Q: The target is a bacterial HTH arsR-type domain-containing protein, and the binder is a nanobody. Here are the two starting sequences.
Target: MELNEKLFKALANKTRLEILRWLKDPENEIHVPTCVPISEEIKDYGGVCVSDLVNQSGLAQSTVSSYLNLLVEADLLIAVRHGKWTFYRRNEVAIQKLGALIKEEL
Starting nanobody: QVQLVESGGGLVQPRGSLRLSCAASGFLSDILFVSWYRQAPGKEREMVSTIRIEDGKTNYSDSVKGRFTISRDNAKNTVYLHMNSLKPEDTAVYYCNAKLQYSNPWGQGTQVTVSS

This is the structural model for those sequences.
């Protein structure tokens, strides 16, 4: 994790910040009518499915997928593959390091 | 995209039984979960039952446990809701929902009416 333009560009979007917030407590933050237990997805697959984030945000699927890729490339999210499905969670270790880097270097 | 078509709704007497069907236009193996929801007039849509396609694990709301059973037939790309011991409180439009990687399609709904 480095403080660089790529990282700050990834954070510089309202919805990408909201995705990070929702994934901090997804069982309480994600309220979609198709919520088969979010707790079950997290327990069994290690993350939240893209379709839940599409429904929660109300954005196009391609937009949400692009945002998730930017956050993964910035080391802020972890993509977990299970067969043909991909699940997303926060990279808590990296996010804690980001906080420390901001404090020390800025 | 996957389309879902519900069938099997109708009028039934209390303590009666019905079987709802949710037929998928694609393979069930492309679906992570199939769920049944219901919506009574003036109420919010609520989860009834769900099945995880990969291993058949099921969940039920407290209001239907012991009375309803969700099952699947992979060969027919169909999920069923077997409803027994029906009560007037079960009267609603029943909807099928699928969770795929990028989408959560809904069926059109099928009316279930339980009246004496």
């Amino acid at each position: 994790m480095e403080l660089n333009e790529k990282l700050f560009k990834a954070l510089a979007n309202k919805t990408r910040l909201e995705i990070l917030r929702w994934l901090k407590d997804p069982e309480n933050e994600i309220h979609v009518p198709t919520c088969v237990p979010i707790s079950e997805e997290i327990k069994d697959y290690g993350g939240v499915c893209v379709s839940d984030l599409v429904n929660q945000s109300g954005l196009a699927q391609s937009t949400v997928s692009s945002y998730l890729n930017l956050l993964v490339e910035a080391d802020l999210l972890i993509a977990v593959r299970h067969g043909k499905w991909t699940f997303y969670r926060r990279n808590e270790v990296a996010i804690q390091k980001l906080g420390a880097l901001i404090k020390e270097e800025l | 995209q996957v389309q879902l078509v519900e069938s099997g709704g109708g009028l039934v007497q209390p303590r009666g039984s019905l079987r709802l069907s949710c037929a998928a236009s694609g393979f069930l193996s492309d679906i992570l979960f199939v769920s049944w929801y219901r919506q009574a007039p003036g109420k919010e849509r609520e989860m009834v039952s769900t099945i995880r396609i990969e291993d058949g694990k099921t969940n039920y709301s407290d209001s239907v446990k012991g009375r309803f059973t969700i099952s699947r037939d992979n060969a027919k790309n169909t999920v069923y809701l077997h409803m027994n011991s029906l009560k007037p409180e079960d009267t609603a439009v029943y909807y099928c929902n699928a969770k795929l990687q990028y989408s959560n399609p809904w069926g059109q709904g099928t009316q279930v009416t339980v009246s004496s």
How does the starting design sit, and where does that picture come from?

A: Structures and binding effects alike come from computation, not from any experiment. Residues are counted sequentially along each chain. In the model, all three binder loops touch the target. In CDR1, L32 rests against the target's Y45, W85 and F87, F33 touches V36, and D30 forms a salt bridge with K84. In CDR2, R52 and K57 pair with the target's acids D44 and E40, while E54 hydrogen-bonds to Y45 and H82. In CDR3, K99 bridges E41 and D52, L100 and Q101 bond through their backbones to S51, and Y102 covers V50 and Q61. This design is the first baseline.

Q: Start with K57R/K99I, one swap in CDR2 and one in CDR3. Does the pair compromise recognition of the target?

A: Yes, predicted recognition is plainly compromised, so the baseline stays. Both lysines face acids: K57 pairs with the target's E40, K99 with its E41 and D52. The candidate's own contacts aren't modelled reliably. Arginine keeps the positive charge and isoleucine discards it, so K99I is the likelier culprit, though the pair can't be separated.

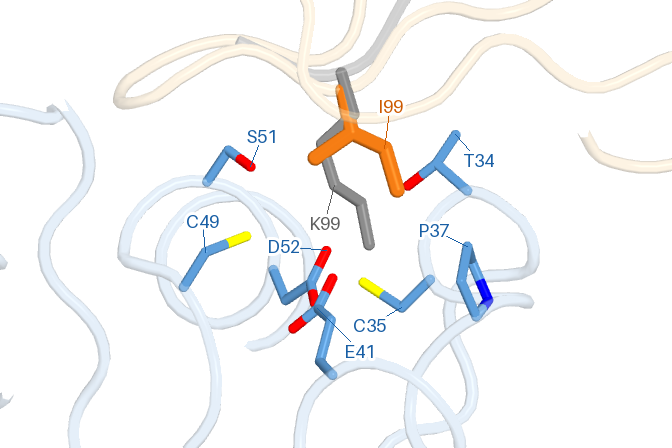
K99I beside the target's T34, C35, P37, E41, C49, S51 and D52, with the old side chain gray, the new one orange and the target blue. Here and below, any dashes link polar atoms that lie close in one sampled model; a bond that most other predictions lack is treated as absent in the text.

Q: Next is F33R, in CDR1. Does that variant hold on to the target more tightly?

A: Seemingly yes, and by a wide margin in the prediction; F33R joins the baseline. F33 only touches the target's V36. R33 lies against P37 and forms salt bridges with E40 and E41, and the binder's R52 now reaches E40 as well. The likely reason is charge: a positive side chain suits this acidic patch better than a greasy ring.

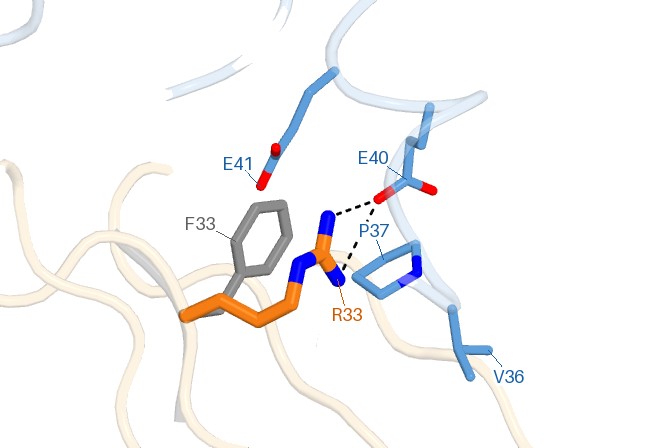
F33R beside the target's V36, P37, E40 and E41.

Q: Now R33F/L100D, which puts phenylalanine back at 33 and an acid in CDR3. Pick the right word for its binding: stronger or weaker?

A: Weaker, and by a large predicted margin, so R33 and L100 stay. F33 returns to V36 and gives up the salt bridges with the target's E40 and E41. D100 keeps the backbone hydrogen bond to S51, which doesn't depend on the side chain. Losing the charge at 33 probably hurts, but the share due to L100D is unknown.

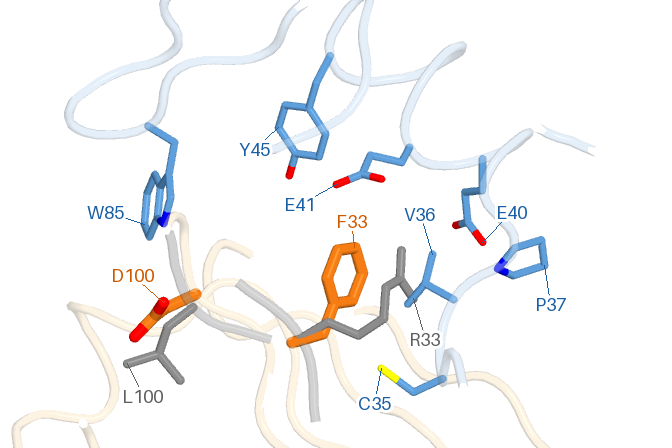
R33F and L100D beside the target's C35, V36, P37, E40, E41, Y45 and W85.

Q: I'd like to know whether D30E/R33N, both in CDR1, improves the affinity of this binder for the target.

A: No, predicted affinity drops, clearly though not drastically, and the baseline is unchanged. E30 keeps D30's salt bridge with the target's K84. N33 comes only loosely near P37 and E41, where R33 had salt bridges with E40 and E41. Asparagine is polar but uncharged, which plausibly explains the loss, although the swaps were tried together.

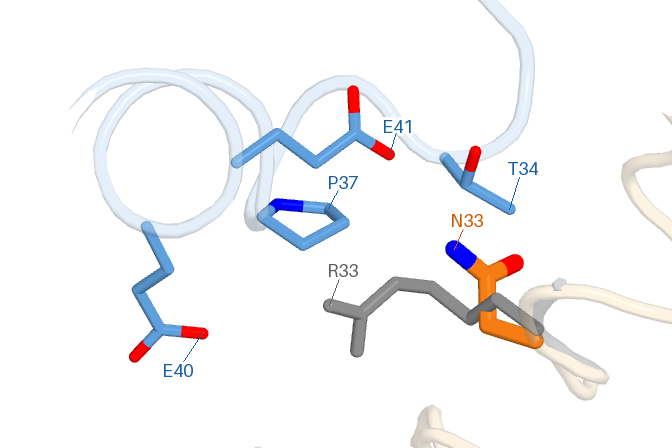
R33N beside the target's T34, P37, E40 and E41.

Q: What is the net effect on binding when the baseline is altered to give L32I/N104T, in CDR1 and CDR3?

A: A net gain in predicted binding, a plain one, and both swaps are carried forward. L32 touches the target's E41, Y45, W85 and F87; I32 keeps only W85. N104 rests on T34, whereas T104 hydrogen-bonds to N55. The binder's framework residue M47 also picks up T34 and C35. Contacts are both lost and gained, so they don't settle why the pair does better, or which swap matters more.

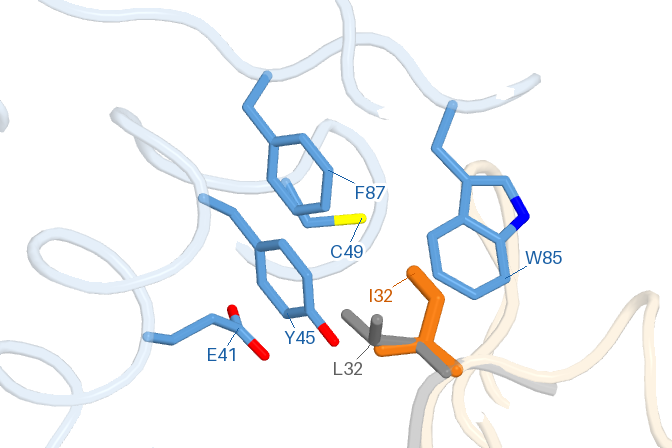
L32I beside the target's E41, Y45, C49, W85 and F87.

Q: Then D30S/Y102N, in CDR1 and CDR3. Does it compromise recognition?

A: No, recognition is predicted to improve, again plainly, and both swaps enter the baseline. That is surprising on contacts alone. D30 gives up its salt bridge with the target's K84, and S30 makes only slight contact with W85. Y102 touches V50 and Q61; N102 keeps just Q61. Elsewhere I32 regains F87, and M47 reaches P33 and V36. The contacts don't clearly account for the gain, but neither the acid at 30 nor the ring at 102 appears essential.

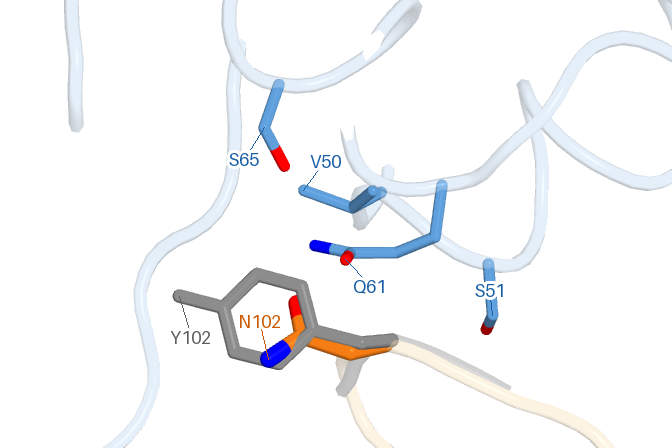
Y102N beside the target's V50, S51, Q61 and S65.

Q: Take Q101L/S103Y, both in CDR3. Does this candidate grip the target more tightly?

A: Seemingly not; its predicted grip loosens greatly, and the baseline stands. Q101 pairs through its backbone with the target's V50 and S51, while its side chain lies on W85 and hydrogen-bonds to the backbone of T86. S103 makes only slight contact with S51. The candidate's contacts aren't modelled reliably, but leucine can't make the side-chain hydrogen bond, a likely part of the cost. S103Y may contribute too.

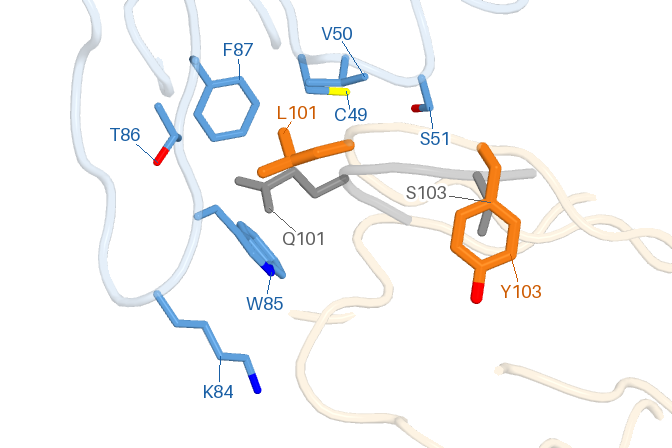
Q101L and S103Y, laid onto the earlier design's pose, beside the target's C49, V50, S51, K84, W85, T86 and F87.

Q: For S29T/S30I, in CDR1, which word fits the binding: stronger or weaker?

A: Weaker, by a large predicted margin, so both serines stay. Each has only slight contact with the target's W85, and the replacements have no dependable modelled position. So little contact to begin with doesn't explain so large a drop. Bulkier side chains may fit poorly here, but that is tentative.

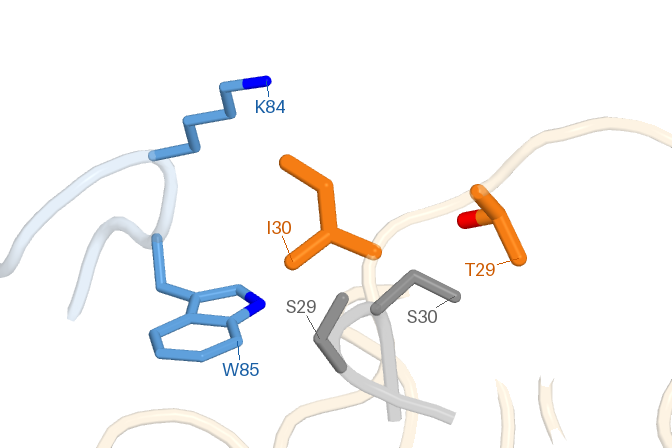
S29T and S30I beside the target's K84 and W85.

Q: Does Q101H, a single CDR3 swap, improve the affinity of this binder?

A: No, predicted affinity drops sharply, and Q101 is kept. H101 still hydrogen-bonds to the target's T86 backbone, touches W85, and adds V50 and T86 as neighbours. However, part of the backbone bonding to V50 and S51 disappears. The bulkier ring probably disturbs that pairing, and here the loss belongs to this one swap.

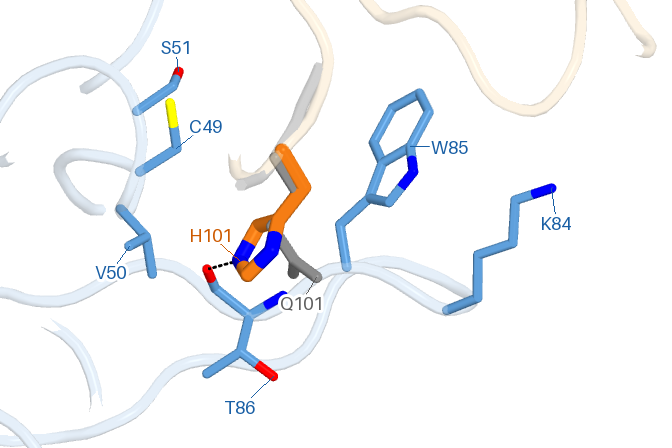
Q101H beside the target's C49, V50, S51, K84, W85 and T86.

Q: What is the net effect of T50I/K99Y, in CDR2 and CDR3?

A: A net loss in predicted binding, and a large one; the baseline holds. K99's salt bridges with the target's E41 and D52 give way to Y99 resting on S51. I50 touches V36 where T50 touches C35. R33 gains a salt bridge with D52 and K57 one with D44, yet these don't rescue the candidate. Losing the positive charge at 99 is a plausible cause, with T50I's part unresolved.

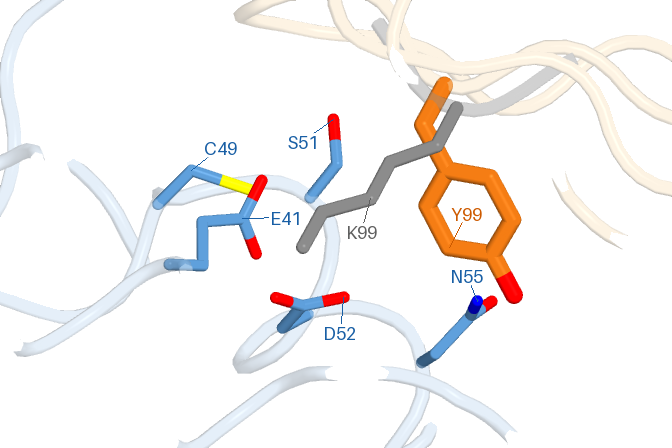
K99Y beside the target's E41, C49, S51, D52 and N55.

Q: Does E54V/K99N, also split between CDR2 and CDR3, compromise recognition?

A: Yes, predicted recognition is badly compromised, and neither swap is kept. E54 hydrogen-bonds to the target's Y45 and H82, and K99 bridges E41 and D52. The candidate's contacts are too uncertain to read. Valine's side chain can't hydrogen-bond and asparagine carries no charge, so either swap could be costly.

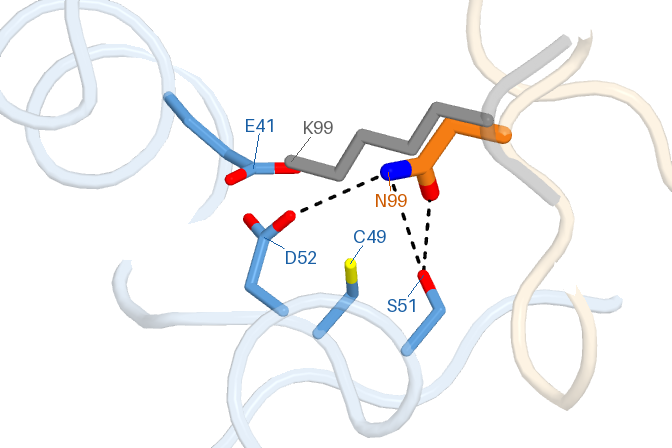
K99N beside the target's E41, C49, S51 and D52.

Q: S29D/I31F changes two neighbouring CDR1 positions. Does it hold on more tightly?

A: Seemingly not; the predicted grip loosens greatly, and the baseline remains. S29 and I31 each make only slight contact with the target's W85. D29 gains a backbone hydrogen bond to K84, F31 stays marginal, and K57 no longer rests against E40, though its salt bridge there isn't listed as lost. These changes are too small to explain the size of the drop.

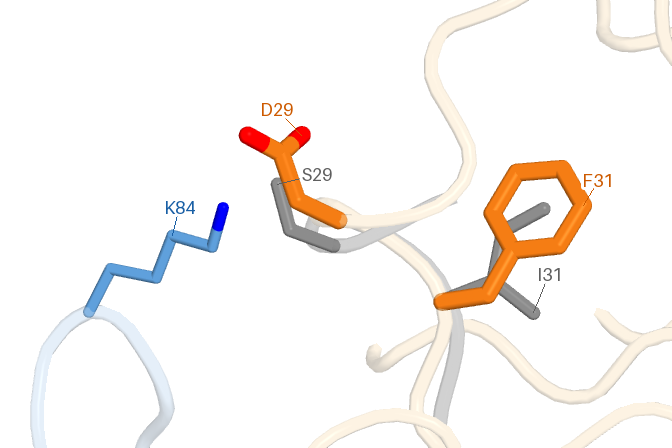
S29D beside the target's K84, from the S29D/I31F candidate.

Q: And N59L in CDR2: stronger or weaker?

A: Weaker, plainly though not drastically in the prediction, so N59 stays. N59 touches the target's C35 and P37, while L59 keeps only P37. M47 also loses P33 and C35, and Y37 loses P33. The greasier side chain seems to suit this loop less well than the polar amide.

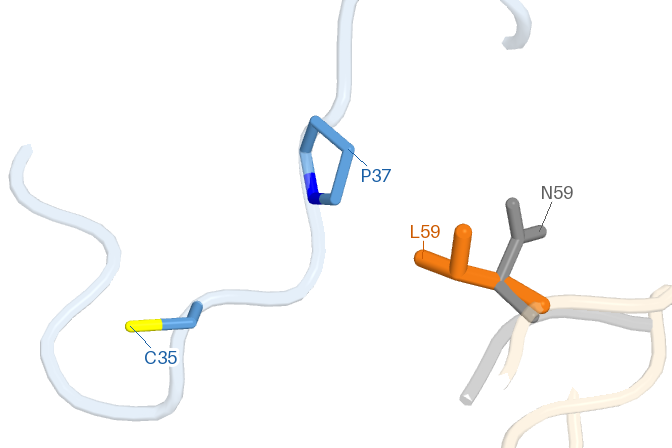
N59L beside the target's C35 and P37.

Q: Does I32F, in CDR1, improve affinity?

A: No, predicted affinity drops sharply, and I32 is retained. F32 actually touches more of the target: E41 and Y45 as well as W85 and F87. Meanwhile Q101 loses its backbone pairing with V50 and one of its backbone bonds to S51. The larger ring may crowd the site and disturb CDR3, so more contact is no guarantee of better binding.

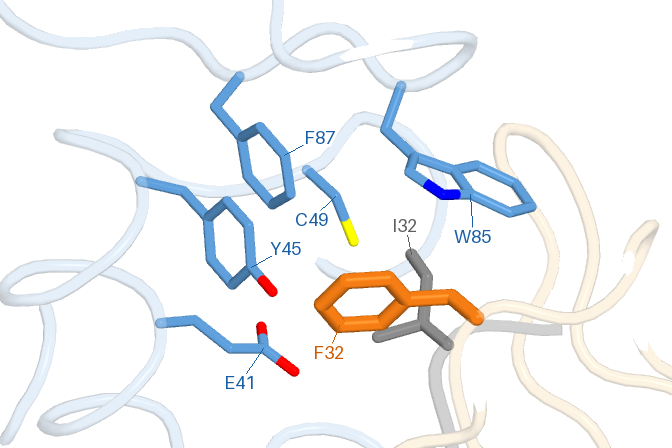
I32F beside the target's E41, Y45, C49, W85 and F87.

Q: What is the net effect of I32R/R33I, which puts the charge at 32 and the greasy side chain at 33?

A: A large net loss in predicted binding; the baseline is unchanged. I32 rests on the target's W85 and F87, while R33 touches V36 and P37 and bridges E41. The candidate's contacts aren't reliably modelled. The order probably matters: greasy beside the aromatics, positive beside the acid.

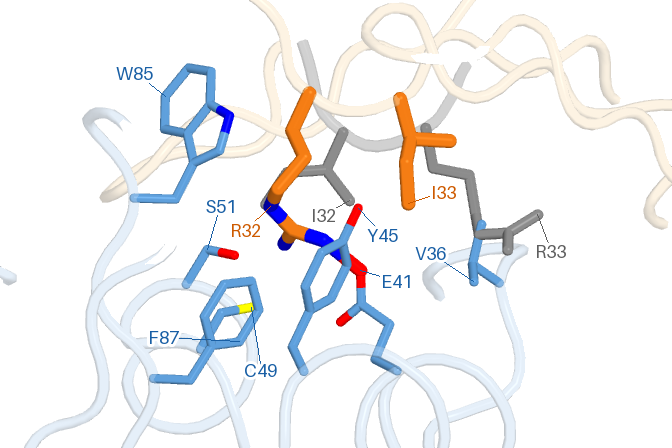
I32R and R33I beside the target's V36, E41, Y45, C49, S51, W85 and F87.

Q: Finally K57Y/Q101H, in CDR2 and CDR3. Is recognition compromised?

A: Yes, severely, by prediction, and neither swap is adopted. K57 has a salt bridge with the target's E40, which tyrosine can't replace, and Q101 has its bonds to V50, S51 and T86. The new contacts are uncertain. Q101H is also predicted to be costly alone, so K57Y's share can't be read.

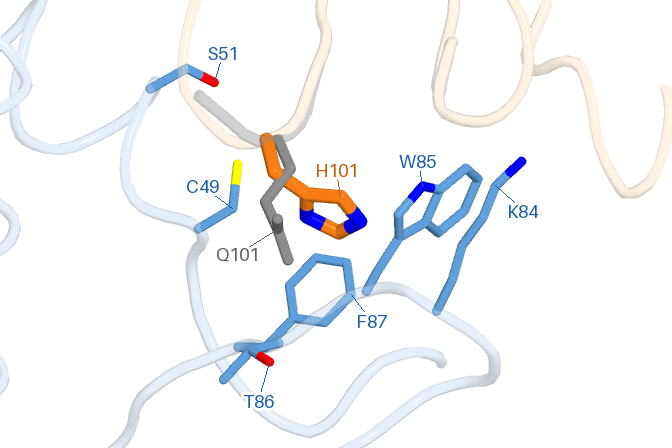
Q101H, laid onto the earlier design's pose, beside the target's C49, S51, K84, W85, T86 and F87.

Q: Which design ends up best overall?

A: The baseline carrying F33R, L32I, N104T, D30S and Y102N, predicted to bind far better than the start.
Final nanobody: QVQLVESGGGLVQPRGSLRLSCAASGFLSSIIRVSWYRQAPGKEREMVSTIRIEDGKTNYSDSVKGRFTISRDNAKNTVYLHMNSLKPEDTAVYYCNAKLQNSTPWGQGTQVTVSS

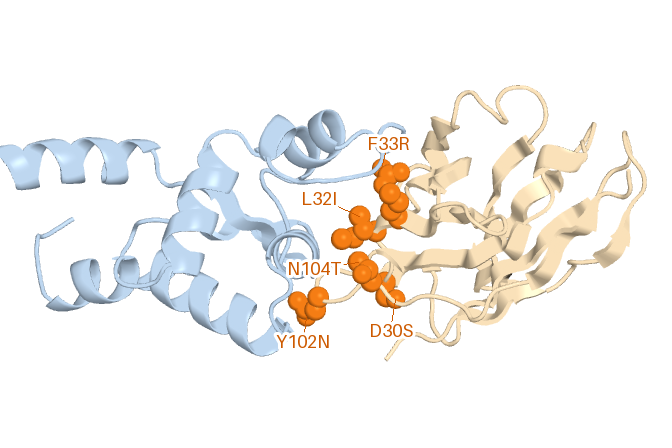
The whole final complex, target pale blue and binder pale orange, with side chains that differ from the start as orange spheres.

Q: So what does this target want from a binder?

A: The predictions favor positive side chains facing its acids. Arginine at 33, near E40 and E41, has the clearest support, since F33R is a large gain by itself. Lysine at 99, between E41 and D52, looks valuable because every uncharged replacement accompanies a loss, but none was tried alone. K57 facing E40 has similar, weaker support.

Beside W85 and F87, position 32 favors a compact aliphatic side chain; phenylalanine is costly there alone, and arginine fares badly in a pair. Position 101 favors glutamine, whose backbone pairs with the target's strand-like partners V50 and S51 while its side chain reaches T86; histidine is costly even alone. At 59, asparagine is preferred to leucine. E54's hydrogen bonds to Y45 and H82 seem worth keeping, though E54V was only tried alongside K99N.

Small polar residues are accepted at 30, 102 and 104, although those swaps arrived in pairs. What to avoid is bulk or grease at 101, an aromatic at 32, and lost positive charge facing the acids. Changes at 29 to 31 also call for caution, since two pairs there fare badly for reasons the contacts don't show.